The target is a type II toxin-antitoxin system mRNA interferase toxin of the RelE/StbE family, from Candidatus Collierbacteria.

Target sequence: MEIEYPKRFLKAVRNLPLSEQLLLSQKIEIFKNNPQDPKLKTHQLTGKLKHIHSFSLTHSKRVLFVINDSKYIFIAVGSHDQVYR

Starting nanobody, numbered sequentially along the chain: QVQLQESGGGLEQAGDSLRLSCAASGLTVSKNAMGWFRQAPGKEREFVAYIIGNIDFTYYTNSVKGRFTISRDNAKNTVYLQMNSLKPEDTAVYYCARASPGDSDDPFELFNYWGQGTQVTVSS

This is the structural model for those sequences.
Amino acid sequence: MEIEYPKRFLKAVRNLPLSEQLLLSQKIEIFKNNPQDPKLKTHQLTGKLKHIHSFSLTHSKRVLFVINDSKYIFIAVGSHDQVYR
Amino acid sequence: QVQLQESGGGLEQAGDSLRLSCAASGLTVSKNAMGWFRQAPGKEREFVAYIIGNIDFTYYTNSVKGRFTISRDNAKNTVYLQMNSLKPEDTAVYYCARASPGDSDDPFELFNYWGQGTQVTVSS
Repeated sequence: MEIEYPKRFLKAVRNLPLSEQLLLSQKIEIFKNNPQDPKLKTHQLTGKLKHIHSFSLTHSKRVLFVINDSKYIFIAVGSHDQVYR
Repeated sequence: QVQLQESGGGLEQAGDSLRLSCAASGLTVSKNAMGWFRQAPGKEREFVAYIIGNIDFTYYTNSVKGRFTISRDNAKNTVYLQMNSLKPEDTAVYYCARASPGDSDDPFELFNYWGQGTQVTVSS
């Protein structure tokens, strides 16, 4: 499994508190094992955003990603308002 | 059993460079958040830098940003701190540490396992 972390994604990670950066690291290991693991609550967005997928970081924050040519590309992380704008 | 062993400390002149090493056993540095802290004489420990190994995310305290680089070598299971443009204010015992997940946002609470430390002395 190949995962890309673009600079804009890493910039968003910098805005997370350290505890959530550590949680993200753990969720990524779960994701590498099974992107559909129930702990992630992974789902596809609807409508114009249907090419985008989401998994849970905290109860209020999510990670957005896309799948391109067998790569996972992490594009955003943050609260609902920050990631769905 | 987790062990962190720092090395590479010494006496340097201001403006010189030095690389510290932290050899780990009992954990995999690429799967952990690892950090460097320092304690100058008569002062509290302060955070220097950390790396989150599986995404190669790095973070630095402002006073070392642009001068210090944290890195890792997975084959040697070792974390490094490259210290350039050393200043007398960098004189301290440097500690390698590993973070455990928790509910705090305070690095001193999350970085809860520490090595023995290595002395860095920078003369003017």

All structures and binding outcomes here come from computation, and none has been measured.

## Round 1

For binding to the target, A33→G + D105→G + P107→V is predicted to be harmful. In CDR3, D105 lies against target P17 and hydrogen-bonds to target S19, and glycine does neither. V107 keeps proline's contact with target L18, while position 33 in CDR1 still only grazes target L22. The loss at 105 is a plausible cause, though it is not isolated. The starting design remains the parent sequence.

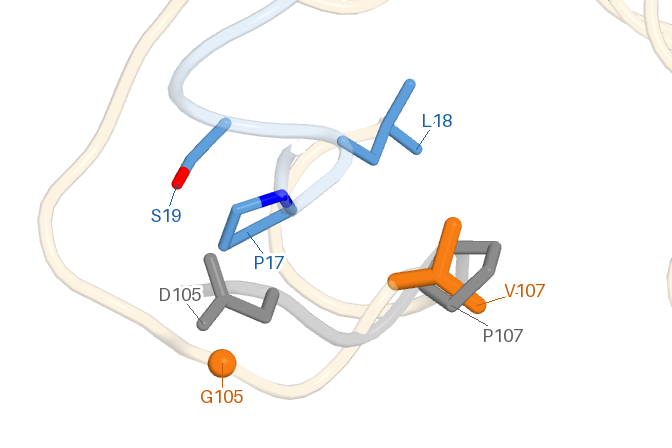
D105→G + P107→V, with old side chains in gray, new ones in orange, and target P17, L18 and S19 in blue. In every panel, a dashed line is a polar contact in that particular model; the text counts only contacts that most of the models share.

## Round 2

With S100→D + G102→K + L110→M, all in CDR3, the binder is predicted to grip the target worse. L110 spans target L18, S19 and L22, whereas methionine keeps only L18. D100 loses serine's faint contact with target L22, and K102 stays marginal. Binder P101 gains target L22, but binder D105 again loses its contacts, suggesting an unhelpful rearrangement of the loop.

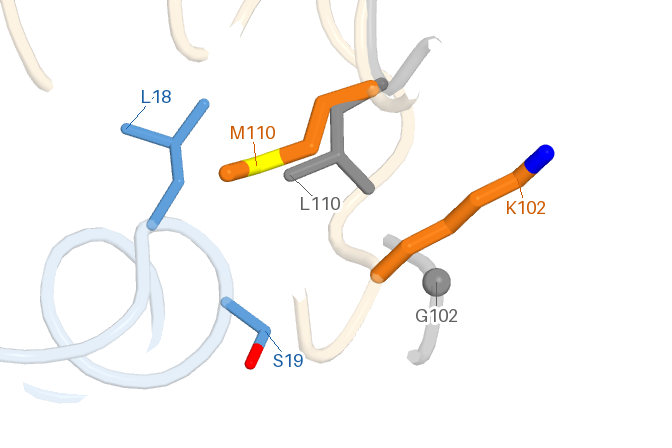
L110→M + G102→K near target L18 and S19, with the old binder laid onto the new pose.

## Round 3

Computed scoring places I52→Y + N54→Y + D105→E + P107→N far below the parent sequence. In the parent's CDR2, I52 rests on target Q21, and N54 hydrogen-bonds to target S25 and E29. The variant cannot be placed reliably, so its contacts are unknown. Two bulky rings may crowd a helix that suits asparagine's small amide, though the CDR3 mutations could also contribute.

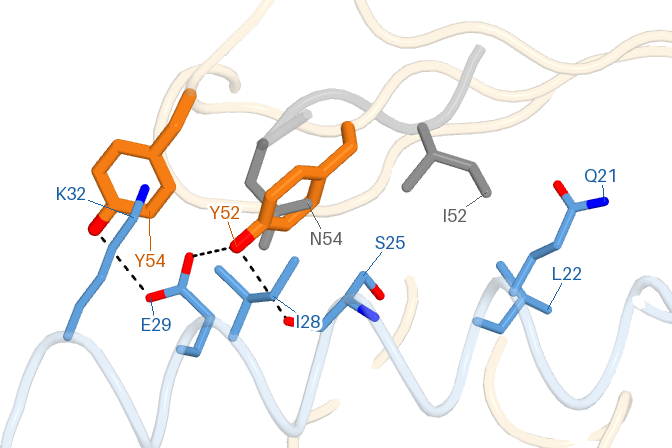
N54→Y + I52→Y with target Q21, S25 and E29.

## Round 4

In the I52→L + P101→Q variant, the binder's modelled hold on the target is weaker. L52 keeps target Q21 and adds S25, and Q101 in CDR3 meets target Q26 as proline does. The losses lie elsewhere: binder D105 leaves target P17 and S19, and binder L110 leaves target L18. Replacing a rigid proline may loosen CDR3, at a cost the new contacts do not repay.

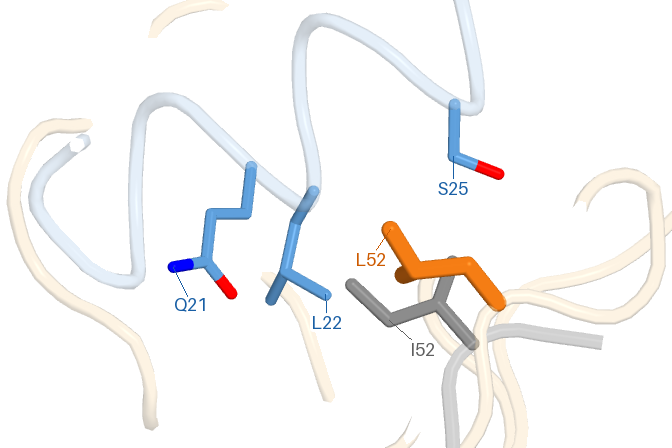
I52→L beside target Q21, L22 and S25.

## Round 5

F57→Y in the binder is expected to leave affinity for the target about intact. Either ring at this CDR2 position lies against target V13, R14 and Q21, so the added hydroxyl appears tolerated without offering much. Framework K65 also comes near target R14, another positive charge. The mutation is not kept.

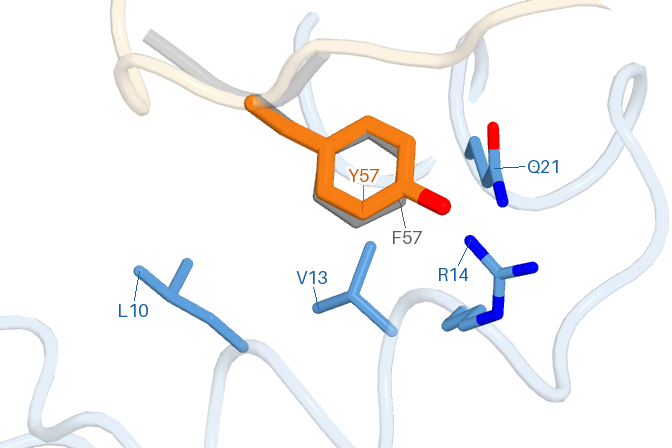
F57→Y among target L10, V13, R14 and Q21.

## Round 6

After A33→E + I52→G + Y59→F + S100→D, the binder is predicted to hold on far more loosely than the parent sequence does. No dependable structure of the complex emerges. Glycine removes the side chain that meets target Q21, and two acidic groups replace residues bordering the hydrophobic target L22. Either could be costly. Position 59 in CDR2, which contacts target R14 in the parent, keeps its ring but loses its hydroxyl.

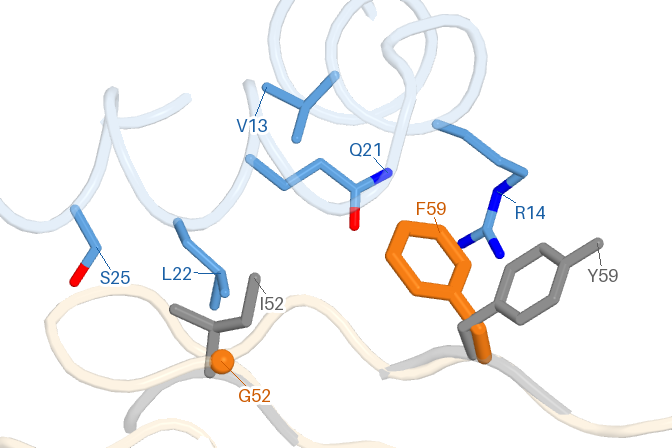
Y59→F + I52→G near target R14 and Q21, with the variant laid onto the parent's pose.

## Round 7

For target binding, I55→N + F57→S + T58→S + L110→I is computed to be very harmful. In the parent's CDR2, I55 contacts target Y5, F57 covers target V13, R14 and Q21, and the T58 backbone hydrogen-bonds to that same arginine. The variant's placement is uncertain, but polar residues at 55 and 57 would give up much nonpolar surface. Isoleucine at 110 also changes the branching beside target L18 and L22.

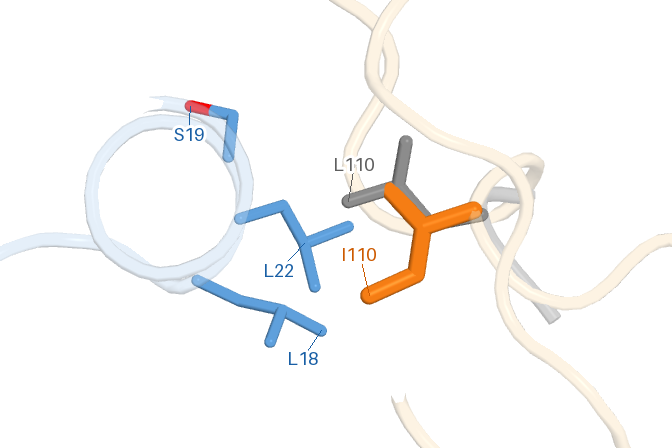
L110→I near target L18, S19 and L22, with the variant laid onto the parent's pose.

## Round 8

With A33→V + F57→Y + D105→N, the binder is predicted to grip the target better. Valine packs against target L22, which alanine scarcely reaches. Y57 keeps target V13 and R14 but loses Q21, and N105 has no lasting contact. Binder K31 gains target E29, and binder I55 gains target V13. Since F57→Y alone is neutral, hydrophobic filling by valine is an attractive explanation, though unproven. This variant becomes the parent sequence.

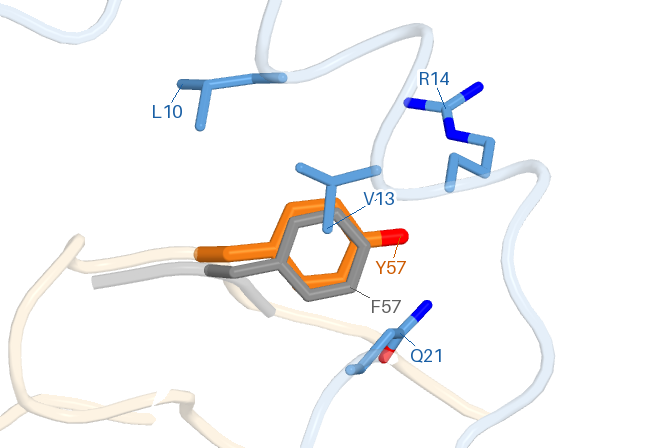
F57→Y with target L10, V13, R14 and Q21.

## Round 9

Computed scoring puts D56→G + S100→L above the parent sequence. Direct contacts explain little: position 56 in CDR2 has no stable partner before or after, and L100 only brushes target L22, as serine does. Binder N105, however, gains a hydrogen bond to the backbone of target S19, so the benefit may come through loop shape. Both mutations are carried forward.

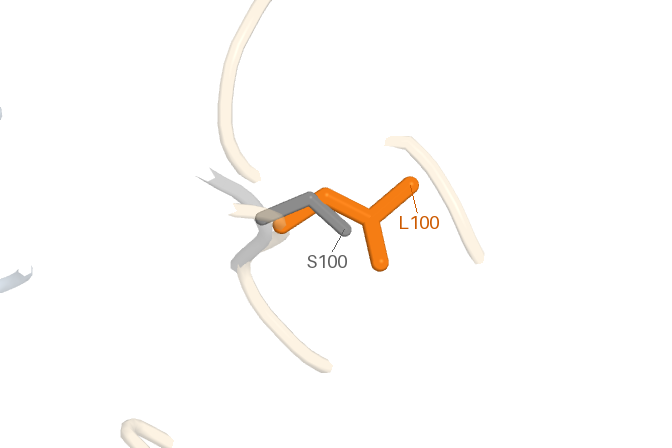
S100→L, with no target residue close enough to be drawn.

## Round 10

In the I55→T + Y57→G + P101→V + G102→D variant, the predicted hold on the target is far weaker. The parent's I55 now sits against target Y5, L10 and V13, with binder Y57 alongside on target V13 and R14. The variant has no trustworthy placement, but threonine and glycine would cover this largely hydrophobic patch poorly. Replacing both proline and glycine may also reshape CDR3 near target Q26.

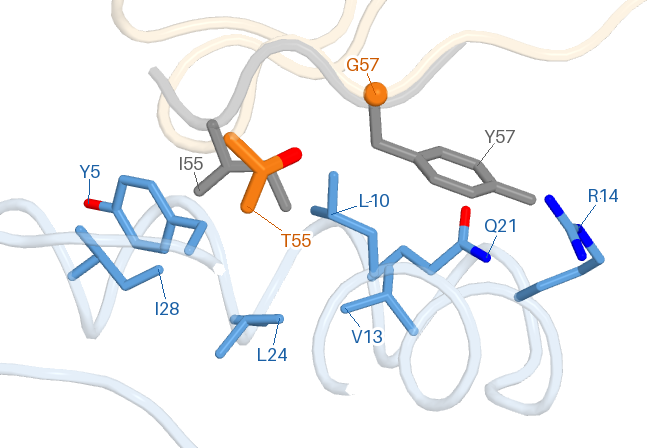
I55→T + Y57→G near target Y5, L10, V13 and R14, with the variant laid onto the parent's pose.

## Round 11

Y50→K + Y57→A in the binder is expected to lower affinity sharply. Y50 in CDR2 does two jobs, lying on target L18 and hydrogen-bonding to target Q21. A flexible, charged lysine is unlikely to do both, and alanine is probably too short to replace the ring on target V13 and R14. These inferences rest on the parent, because the variant's binding geometry is unresolved.

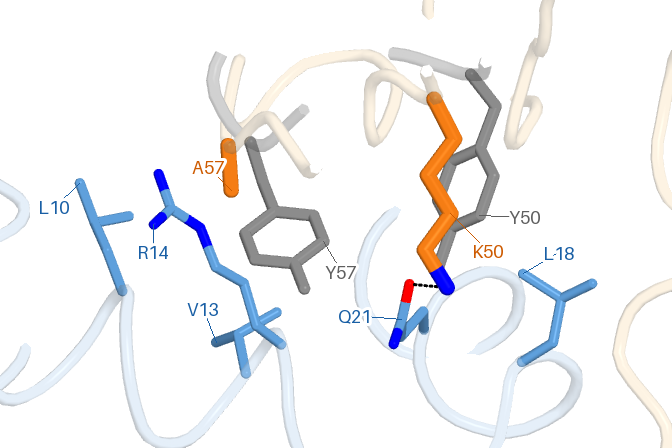
Y50→K + Y57→A with target V13, R14, L18 and Q21.

## Round 12

After L110→A, the binder is predicted to hold on more tightly than the parent sequence does. Leucine presses against target L18 and L22, while alanine only skims them. The gain belongs to this single mutation, yet the contacts do not explain it. Perhaps leucine crowds the site and a smaller residue lets CDR3 settle. A110 joins the parent sequence.

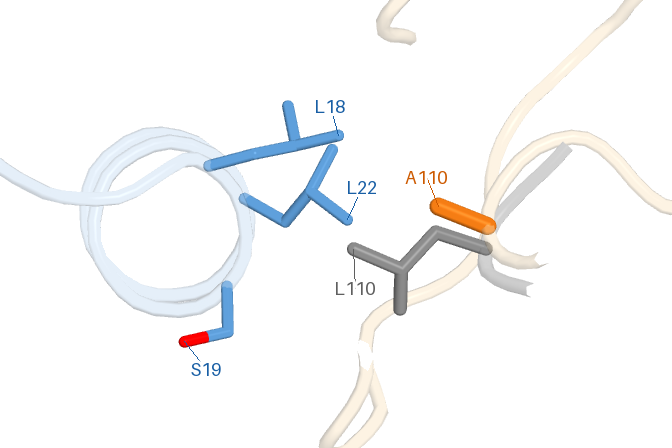
L110→A beside target L18, S19 and L22.

## Round 13

For binding to the target, Y50→F + Y57→F is predicted to be strongly harmful. Without its hydroxyl, F50 cannot hydrogen-bond to target Q21. The binder shifts: F57 leaves target R14 for Y5 and L10, and binder N54 loses its bond to the backbone of target S25. Phenylalanine and tyrosine at 57 are about equivalent in round 5, so the Y50 hydroxyl is the likelier cause, although the background now differs.

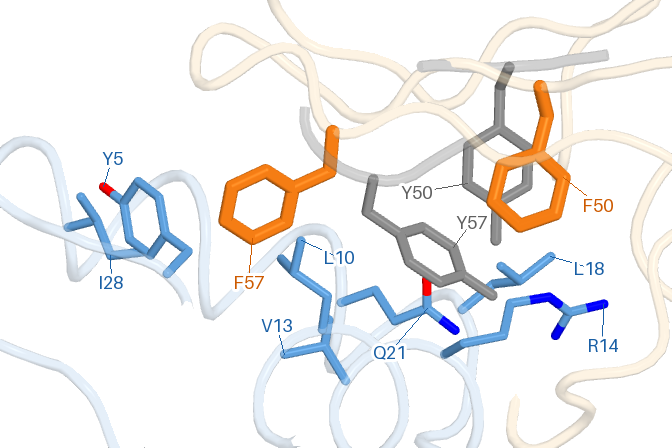
Y57→F + Y50→F with target Y5, L10, R14, L18 and Q21.

## Round 14

With G102→S, the modelled binder grips the target about the same. Glycine here is at the fringe of target S19, and serine adds only a glancing contact with target L22, which binder P101 meanwhile loses. This edge of CDR3 seems to accept a small polar side chain without rewarding it. The parent sequence keeps G102.

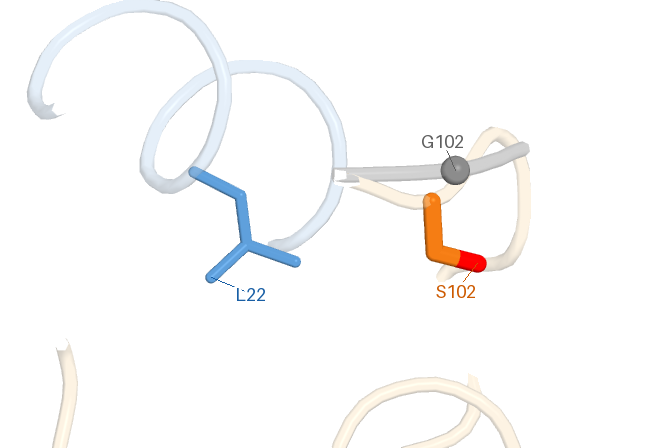
G102→S near target L22.

## Round 15

Computed scoring ranks G102→R + S104→Y + N105→Q below the parent sequence. The parent's N105 hydrogen-bonds to the backbone of target L18 and S19 and to the S19 side chain. Glutamine, one methylene longer, makes none of these bonds, and R102 finds no steady partner. Y104 gains packing with target S19, and binder F108 with target L18, but this apparently fails to compensate.

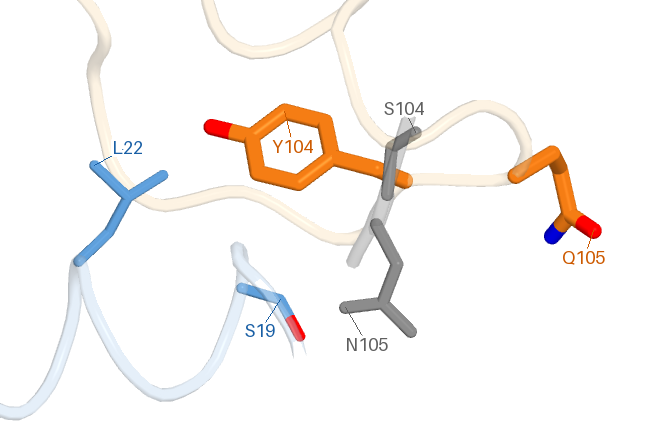
N105→Q + S104→Y near target S19 and L22, with the old binder laid onto the new pose.

## Round 16

In the I52→G + Y57→F + D103→M variant, the computed hold on the target is much weaker. Its contacts cannot be assigned with confidence. D103 in CDR3 is peripheral in the parent, and phenylalanine at 57 is tolerated in the starting design. Suspicion therefore falls on G52, which, as in round 6, removes the side chain facing target Q21, though neither round tests it alone.

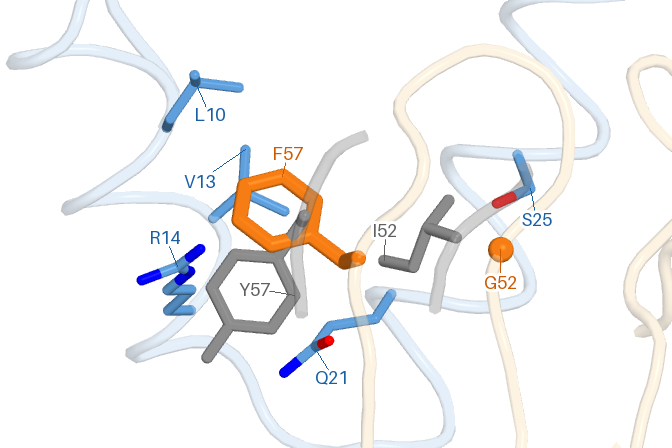
Y57→F + I52→G with target V13, R14, Q21 and S25.

## Round 17

I55→Y + A99→G + G102→A + A110→S is expected to lower the binder's affinity greatly. No reliable complex is obtained. Tyrosine may be too large for the space I55 occupies among target Y5, L10 and V13. In CDR3, G99 removes a methyl group that contacts target L22, and S110 brings a hydroxyl toward the target's leucines, so the blame cannot be assigned.

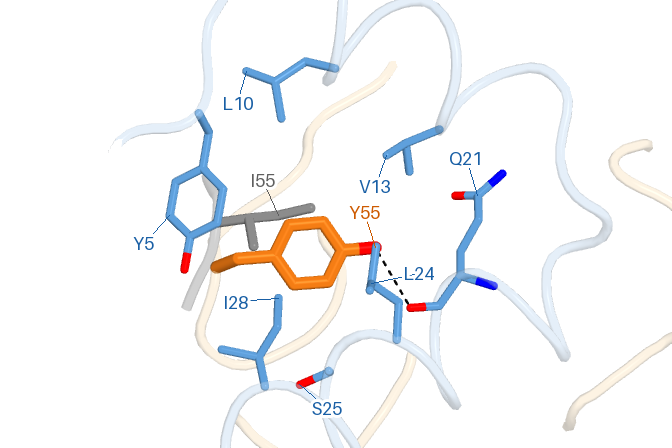
I55→Y among target Y5, L10, V13, L24 and I28.

## Round 18

After S30→Y + I55→R + P107→N, the modelled binder holds on far more loosely than the parent sequence does. Its position on the target is uncertain. Arginine would bring charge into the hydrophobic patch around target L10, and asparagine would replace proline's nonpolar ring on target L18. Tyrosine also adds bulk in CDR1, where S30 hardly reaches target E29.

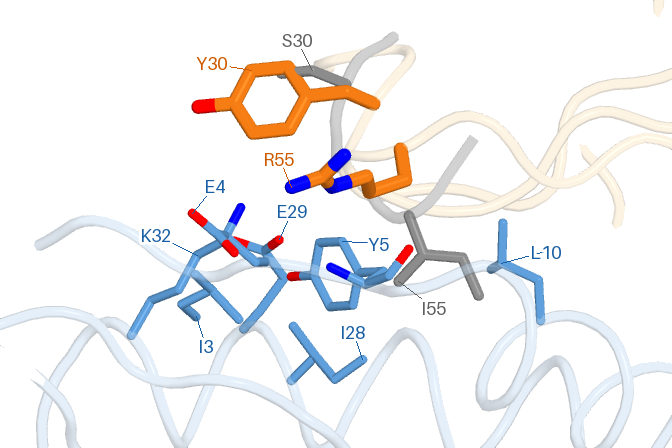
I55→R + S30→Y near target Y5, L10, I28 and E29, with the variant laid onto the parent's pose.

## Round 19

For target binding, M34→L + G53→A + A99→G + F108→L is predicted to be beneficial. Positions 34, 53 and 108, one in each CDR, make no persistent target contact before or after, and G99 has less contact with target L22 than alanine does. Other binder residues gain: I52 reaches target S25, P101 target L23, and A110 target L18, although N54 loses target I28. The effect appears indirect, perhaps through loop seating. All four mutations are kept.

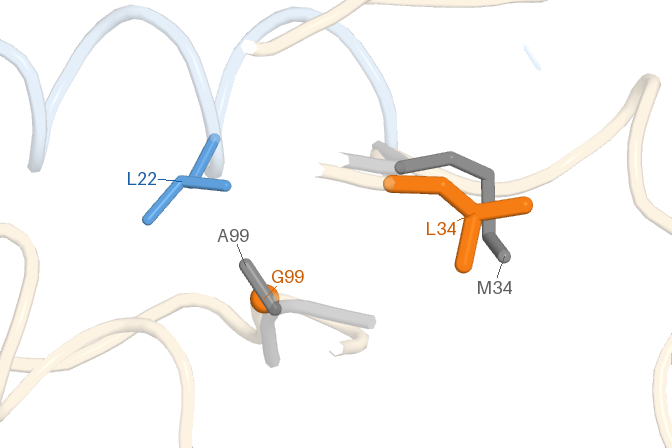
A99→G + M34→L near target L22.

## The final design

The best design comes from round 19 and carries A33→V + M34→L + G53→A + D56→G + F57→Y + A99→G + S100→L + D105→N + F108→L + L110→A. It is predicted to bind far better than the start, and its interface is modelled with confidence.

Final sequence: QVQLQESGGGLEQAGDSLRLSCAASGLTVSKNVLGWFRQAPGKEREFVAYIIANIGYTYYTNSVKGRFTISRDNAKNTVYLQMNSLKPEDTAVYYCARGLPGDSNDPLEAFNYWGQGTQVTVSS

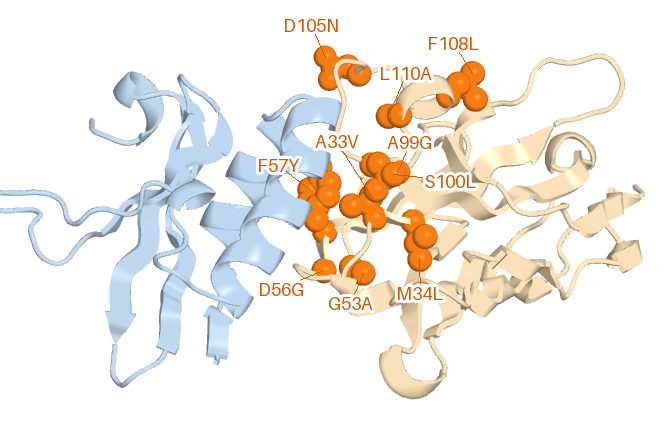
The final complex, with the target pale blue, the binder pale orange, and side chains that differ from the start as orange spheres.

## What this target wants

The predictions favor hydrophobic coverage of the target's helices, held in register by hydrogen bonds. In CDR2, that means isoleucine at 55 against target Y5, L10 and V13, an aromatic ring at 57 over target V13 and R14, and isoleucine at 52 against target Q21 and S25. The favored polar anchors are binder Y50 to target Q21, binder N54 to target S25 and E29, and the short amide of binder N105 to target L18 and S19.

Around target L18 and L22, the predictions favor compact nonpolar residues, with binder V33, P101, P107 and A110 beside the rings of Y50 and F111. At 110, alanine is preferred to leucine despite making less contact.

They disfavor variants with glycine at binder position 52, polar or bulky residues at 55, no ring at 57, or a replacement for tyrosine at 50. These warnings come from combined mutations, so each is an inference rather than an isolated effect.